# Reshaping a minibinder against dihydropteroate synthase

The surface this minibinder covers on bacterial dihydropteroate synthase is mostly helical. Acidic side chains cluster at one end, and a hydrophobic stretch runs from the middle toward a loop at the other. Wherever a structure or an effect on binding is described here, it is a computed prediction and has not been measured.

Target sequence: MQIHFKNQQKSDRLLDLTHPNIMGILNFTPDSFSDSSKFFSLDKALFQVEKMLNDGADIIDIGGESTRPNAEIVTVSQEIERVVPLVEAVRSRFDCLISVDSSKAEVFRESAKAGADILNDIRALTEPNALETAAELDLPVCIMHMQGSPQTMQQAPHYEDVVEEVADFLNHRILECTLAGIPKEHIILDVGFGFGKTVEHNYQLLKHLKAFVDSGFPVLAGLSRKSMIGAITGKPVDQRVIGSVTGALLSVQNGAKIVRVHDVAETAEALSIWQAMNSVE

Starting binder: MKEKRRKLRKIILDYMIDKAETVVEYKKKSGGKFTDEEFEEMEQSLLELLREFMEKVRELAKQ

This is the structural model for those sequences.
């Protein structure tokens, strides 16, 4: 599946999902936005982006709000101040695909003006004006399932059947997107590994990820360095490279078209083996 | 079984999406008010989608 579109700067863009894409997570420290440290932080972020692109990232994912459990709430103005200058700086230096990770319509609008290409929304466009804004911007959008909020989601996750209930939620959001005028070709699905789910729920979603692929929409898998890996391997977050790469590879084998990762070079190496396997008879 | 249920749910989802897109498309063309011709065209499109949906459900039921 190839998604041809124009971003809000009128540049022709291509999201080519005929092969697995690597979405590199921009590791940007919060609260480094004092005047004196802001320039230094942007330089570090741009260096990281260049490295990820050289290592094989197809998409750079930029967010201004932590989605970790119990994360602090960020205002619209704070999120814009963190995200929009960074999107602008990345766009001015690189012609890569830029994904903005937010749930706020105003952040989407300002980031798109600054050169963002993809809207990545952990709240599946449920926040005020998000659907209408995404339709107006006419950009690819990733919608994610989450039970609860980042502040409460891990307290007591409960499902009768996690695969069916996540699918029902995403199907409902697909219809809401379509009714708002978002083309079905712009919709990407994310099951939301670690967002209101137990370890068992996450592995059920990984095992049955093909059920979401079979719905006819591209699937994004984001399980890199998450606690579902550490629960199995016993490794702390900074030592989860092998588990993260394995999870990404298994997701791609189950039909995922985008993998959201911290470890770009290692993931690219693993996917090159997967690609070699699929290139032969 | 679960696989048949998933196939039926996909057929239903595809129909609901096609129906929603059809309505949205005609609303955009009309600017929010339909002429009689625009309404008749939309109605025929929706009826064809319904016929295709029913055929797919019938085909699934034969499995």

The binder has 63 residues, so all higher residue numbers below belong to the target. Each candidate is made from the best design so far and compared with it.

## The first helix along the target

The first candidate carries R6Q. Binder R6 forms a salt bridge with target E164 and rests against A211. The prediction is essentially unchanged, and the mutation is not kept. Glutamine only grazes A211 and D214, which suggests that this salt bridge adds little overall.

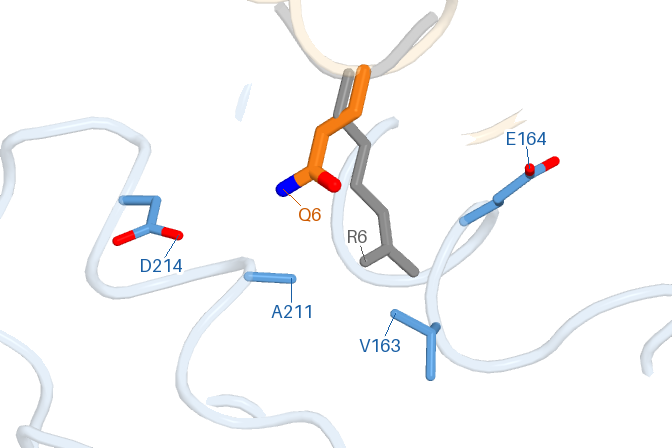
R6Q near target E164, A211 and D214, with the old side chain gray, the new one orange and target residues blue. Only one of the repeated predictions is pictured each time, with dashes for its possible hydrogen bonds; the discussion ignores those that don't recur across predictions.

M16G removes a binder side chain that lies against target L175. The candidate comes out ahead in the prediction, and G16 is carried forward. Glycine hardly reaches L175, and binder D18 loses its salt bridge to K184, but K10 gains a hydrogen bond to the S215 backbone and L13 meets I174. Removing bulk may let the helix settle more favorably.

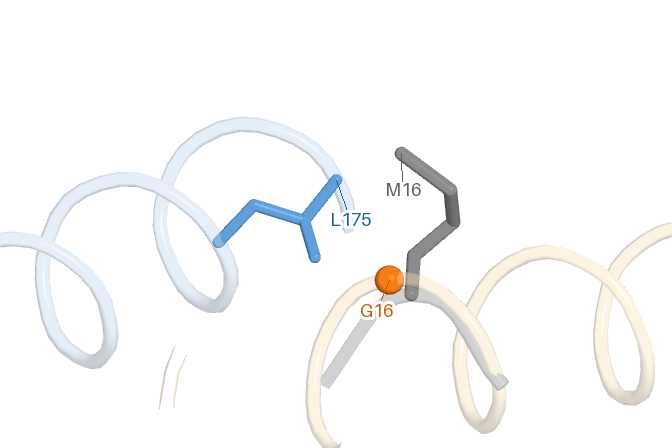
M16G beside target L175.

A20V enlarges an alanine that sits against target T178 and L179. The modelled interface deteriorates sharply, and the binder can no longer be placed reliably. Valine's branched side chain probably needs more room than this close approach allows.

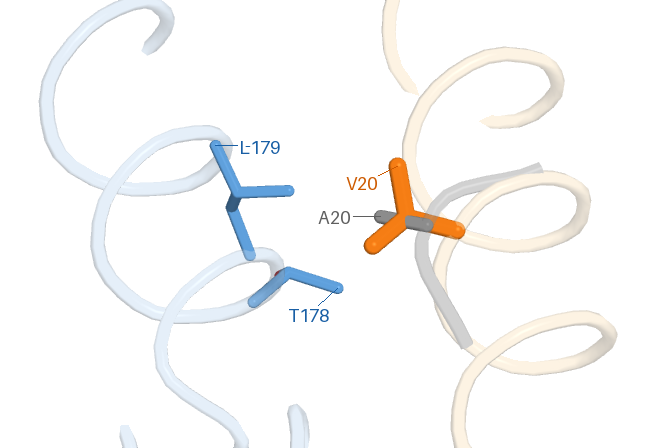
A20V with target T178 and L179.

Binder R9 now forms salt bridges with target E164 and D168, and R9F exchanges it for an aromatic ring. This is predicted to destabilize the complex. Phenylalanine finds no lasting partner, while binder K2 parts from D161 and L13 from I174. An uncharged ring seems a poor match for this acidic patch.

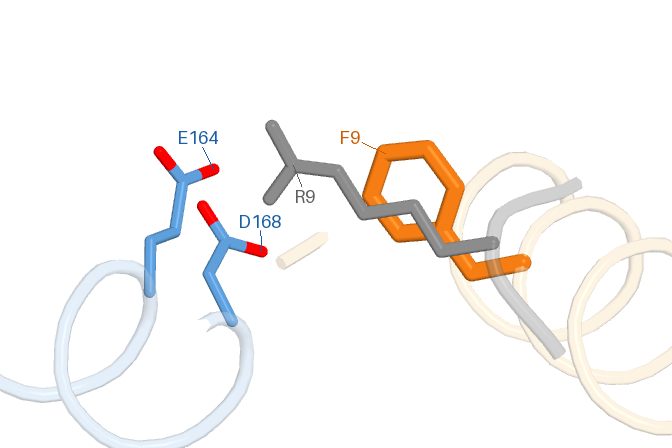
R9F with target E164 and D168.

## The hydrophobic stretch and the second helix

V23I/L49H changes a residue in each of the binder's first and second helices, neither in steady contact with the target. The modelled interface improves, and both mutations stay. I23 reaches target L179, while H49 makes no lasting contact. Binder E43 now meets L179, L47 meets L175 and R6 meets A211, although K2 loses D161 and I17 loses K184. Better coverage of the target's leucines may explain the gain, but neither mutation can be credited alone.

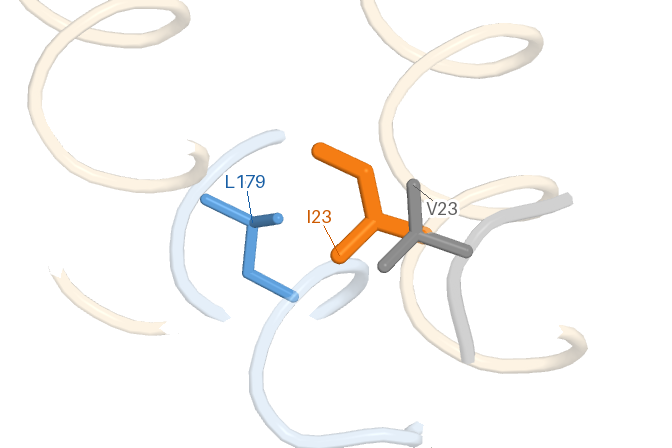
V23I beside target L179.

V24S puts a small polar group where valine nestles against target L179 and G181. It is predicted to be highly damaging. Serine only skims the target from T178 to G181. Binder E21 gains contact with T178, but K10, E43 and L47 lose packing, so valine's nonpolar surface may help seat both helices.

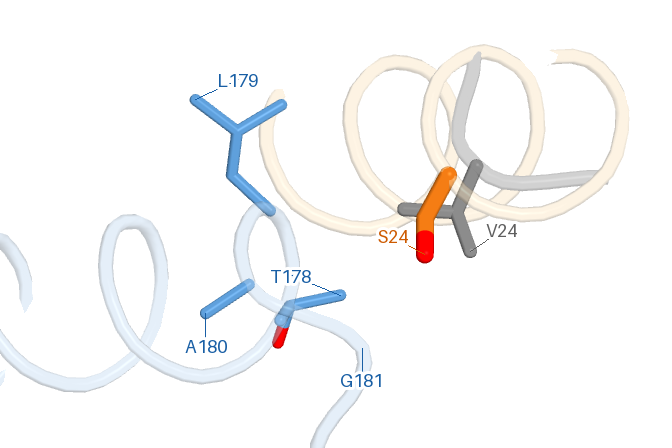
V24S with target T178, L179, A180 and G181.

Binder I17 lies against the hydrophobic target residues I174 and F217, and I17W offers them a much larger side chain. This candidate falls far behind in the prediction. No dependable bound arrangement emerges, probably because the indole ring cannot fit where isoleucine does.

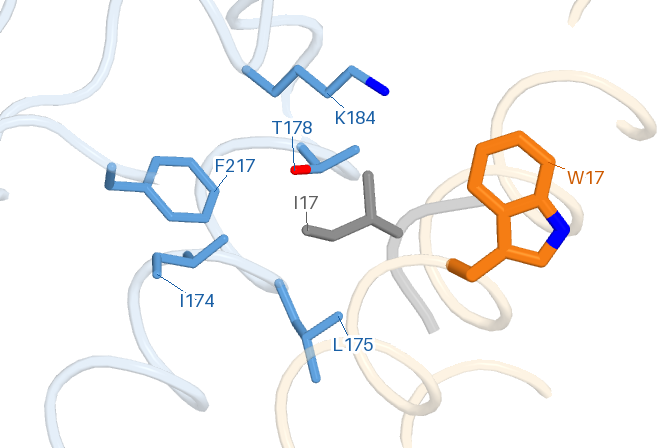
I17W laid onto the earlier design's pose, with target I174, L175, T178, K184 and F217.

On the second helix, R51A removes an arginine that hydrogen-bonds to target H172. The mutation is predicted to be tolerated, with no real gain, so R51 stays. Alanine has no steady partner, and binder K10 loses its hold on S215. These contacts appear to be dispensable here.

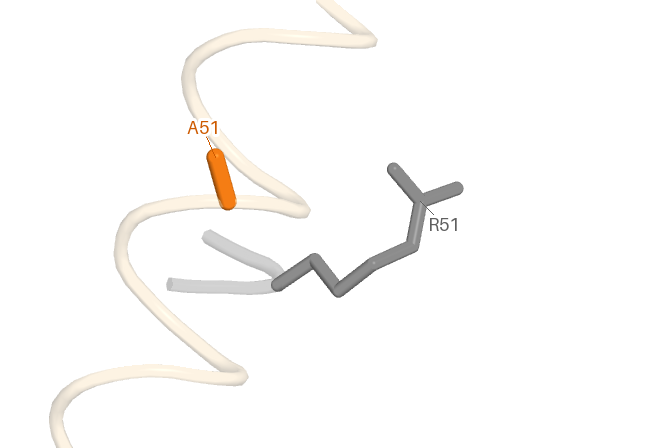
R51A with the old binder laid onto the new pose and no target residue near enough to draw.

## The two ends of the interface

R6Y places tyrosine where arginine, in the best design so far, touches target A211 without a salt bridge. The two designs come out level in the prediction, and arginine is retained. Tyrosine merely brushes V163 and E164, apparently finding little use for its ring.

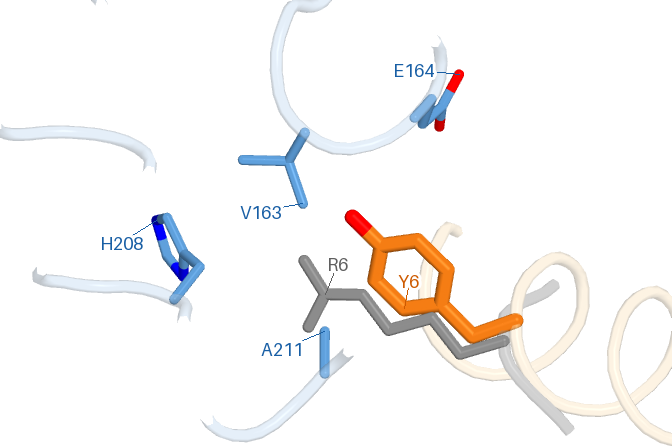
R6Y among target V163, E164, H208 and A211.

At the opposite end, V24K replaces the valine against target L179 and G181 with a long, charged side chain. The result is expected to be a much weaker binder, and its position on the target is uncertain. Together with serine, lysine suggests that this site needs a compact hydrophobic residue.

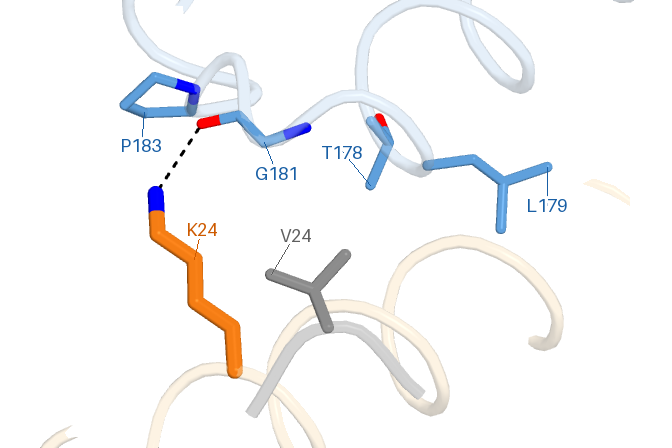
V24K with target T178, L179, G181 and P183.

E21D/E43A shortens two binder glutamates: E21 lightly touches target T178 and K184, and E43 leans on L179. The modelled interface deteriorates. D21 keeps only a faint contact with T178, A43 has no steady partner, and binder L47 comes away from L175, E176 and L179. The methylene groups of E43 may help hold the second helix in place, though the two mutations cannot be separated.

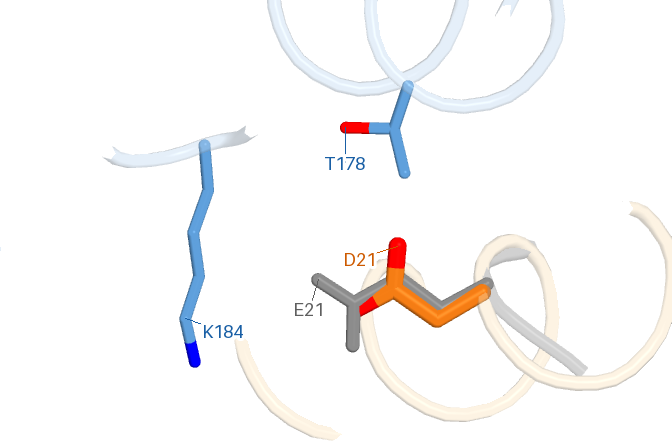
E21D near target T178 and K184.

R6Q now returns on a binder carrying G16, I23 and H49, where R6 rests against target A211. This time it is predicted to stabilize the complex, and it is kept. Glutamine preserves the A211 contact, while binder R9 gains packing against E164 and M54 against D168. Arginine no longer has a salt bridge to give up, which may be why the same mutation fares differently in this background.

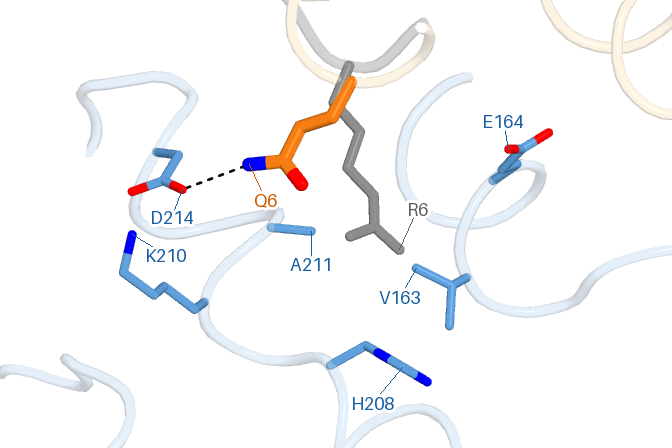
R6Q with target E164, H208, K210, A211 and D214.

Q6R/Y26F restores arginine beside target A211 and removes the hydroxyl from binder Y26, which has no steady target contact. The candidate comes out behind in the prediction. R6 still touches A211 and F26 remains unengaged, so the contacts do not explain the decline. Undoing the previous gain is a plausible cause, but Y26F may contribute.

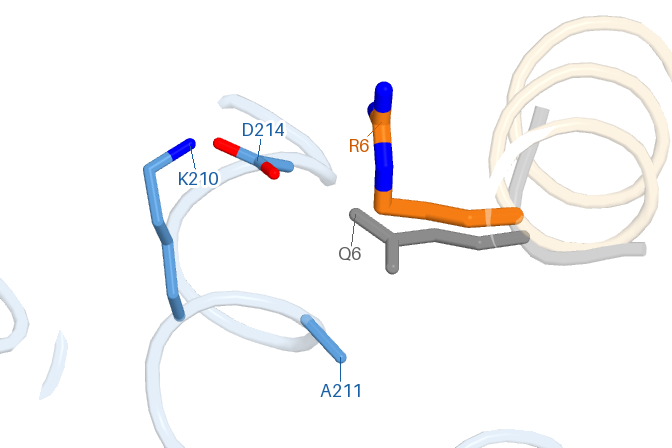
Q6R near target K210, A211 and D214.

## The acidic patch and the hydrophobic center

R9H replaces the arginine that lies along target E164 and pairs with the charges of E164 and D168. The mutation is predicted to destabilize the complex severely. Histidine scarcely reaches D168, and binder M54 and R58 lose their packing against D168 and E165, respectively. Like phenylalanine, the shorter and mostly neutral histidine probably lacks the reach and charge needed here.

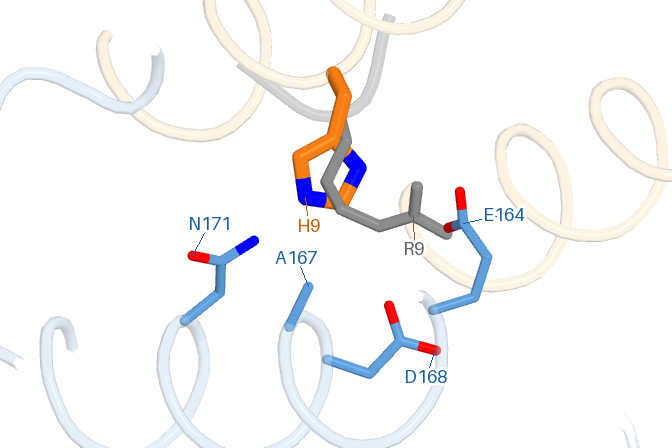
R9H with target E164, A167, D168 and N171.

I17G strips away the side chain that contacts target I174 and F217. A far weaker binder is expected, and the model settles on no convincing placement. Glycine presumably leaves a hydrophobic gap and may loosen the helix. With tryptophan also disfavored, the position seems to need a side chain of intermediate size.

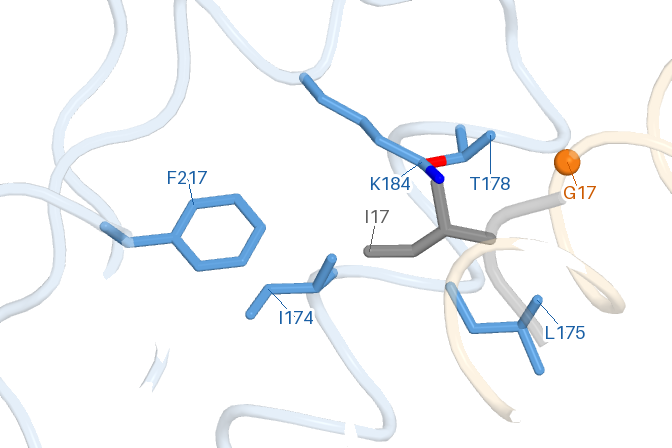
I17G among target I174, L175, T178, K184 and F217.

K28R/M54I alters a lysine with no steady target contact and a methionine lying against target D168 and N171. The pair is predicted to be advantageous and is carried forward. R28 just reaches G181, and I54 keeps the D168 contact, while binder L47 loses E176 and R51 loses H172. These contacts offer no clear reason for the gain, and neither mutation is tested alone.

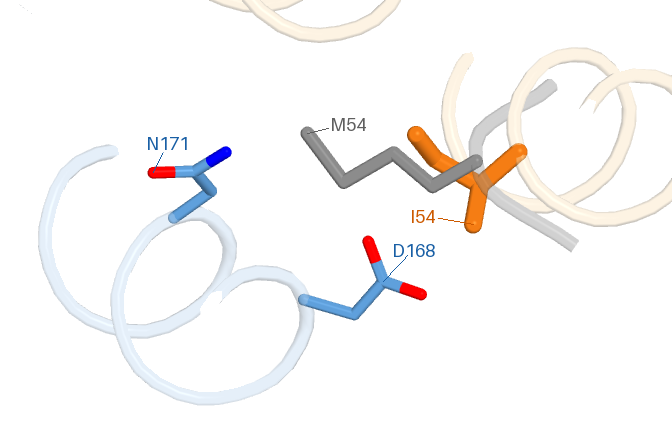
M54I beside target D168 and N171.

In R5H/A20Q, histidine replaces an arginine salt-bridged to target E164, and glutamine replaces the alanine against T178 and L179. The prediction puts this candidate far behind, with no trustworthy bound structure. Crowding at position 20 would agree with the valine result, but losing the charge at position 5 could also matter.

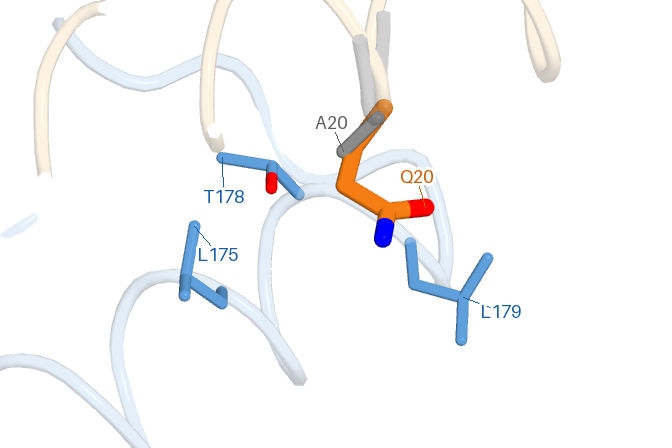
A20Q with target L175, T178 and L179.

## The interface as a whole

The best design overall is R6Q/M16G/V23I/K28R/L49H/M54I. It is expected to be a much stronger binder than the starting design, and its interface is modelled with confidence.

Final binder: MKEKRQKLRKIILDYGIDKAETIVEYKRKSGGKFTDEEFEEMEQSLLEHLREFIEKVRELAKQ

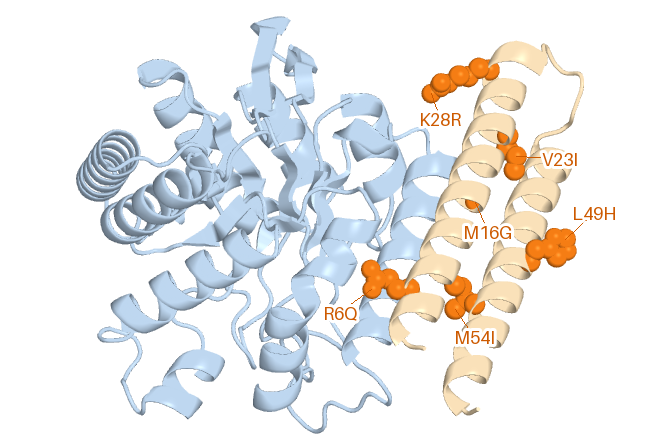
The final complex, with the target pale blue, the binder pale orange and side chains that differ from the start as orange spheres.

Against this target, the predictions favor a closely fitted nonpolar face on the binder's first helix. L13 covers target N171, I174 and L175, and medium-sized I17 meets I174 and F217. Small A20 fits against T178 and L179, and compact V24 against L179 and G181. Glycine is preferred to methionine at position 16. From the second helix, E43, L47 and L50 add cover over target L175 and L179, while I54 rests on D168.

At the acidic end, the predictions favor long, positively charged side chains, most clearly R9 bridging target E164 and D168. Binder K2, R5 and R58 add salt bridges to D161, E164 and D168, respectively. Position 6 is more permissive, with glutamine touching A211 and hydrogen-bonding to D214 in the final model. The changes they warn against are rings in place of R9, very large or absent side chains at 17, added bulk at 20, and polar or charged residues at 24.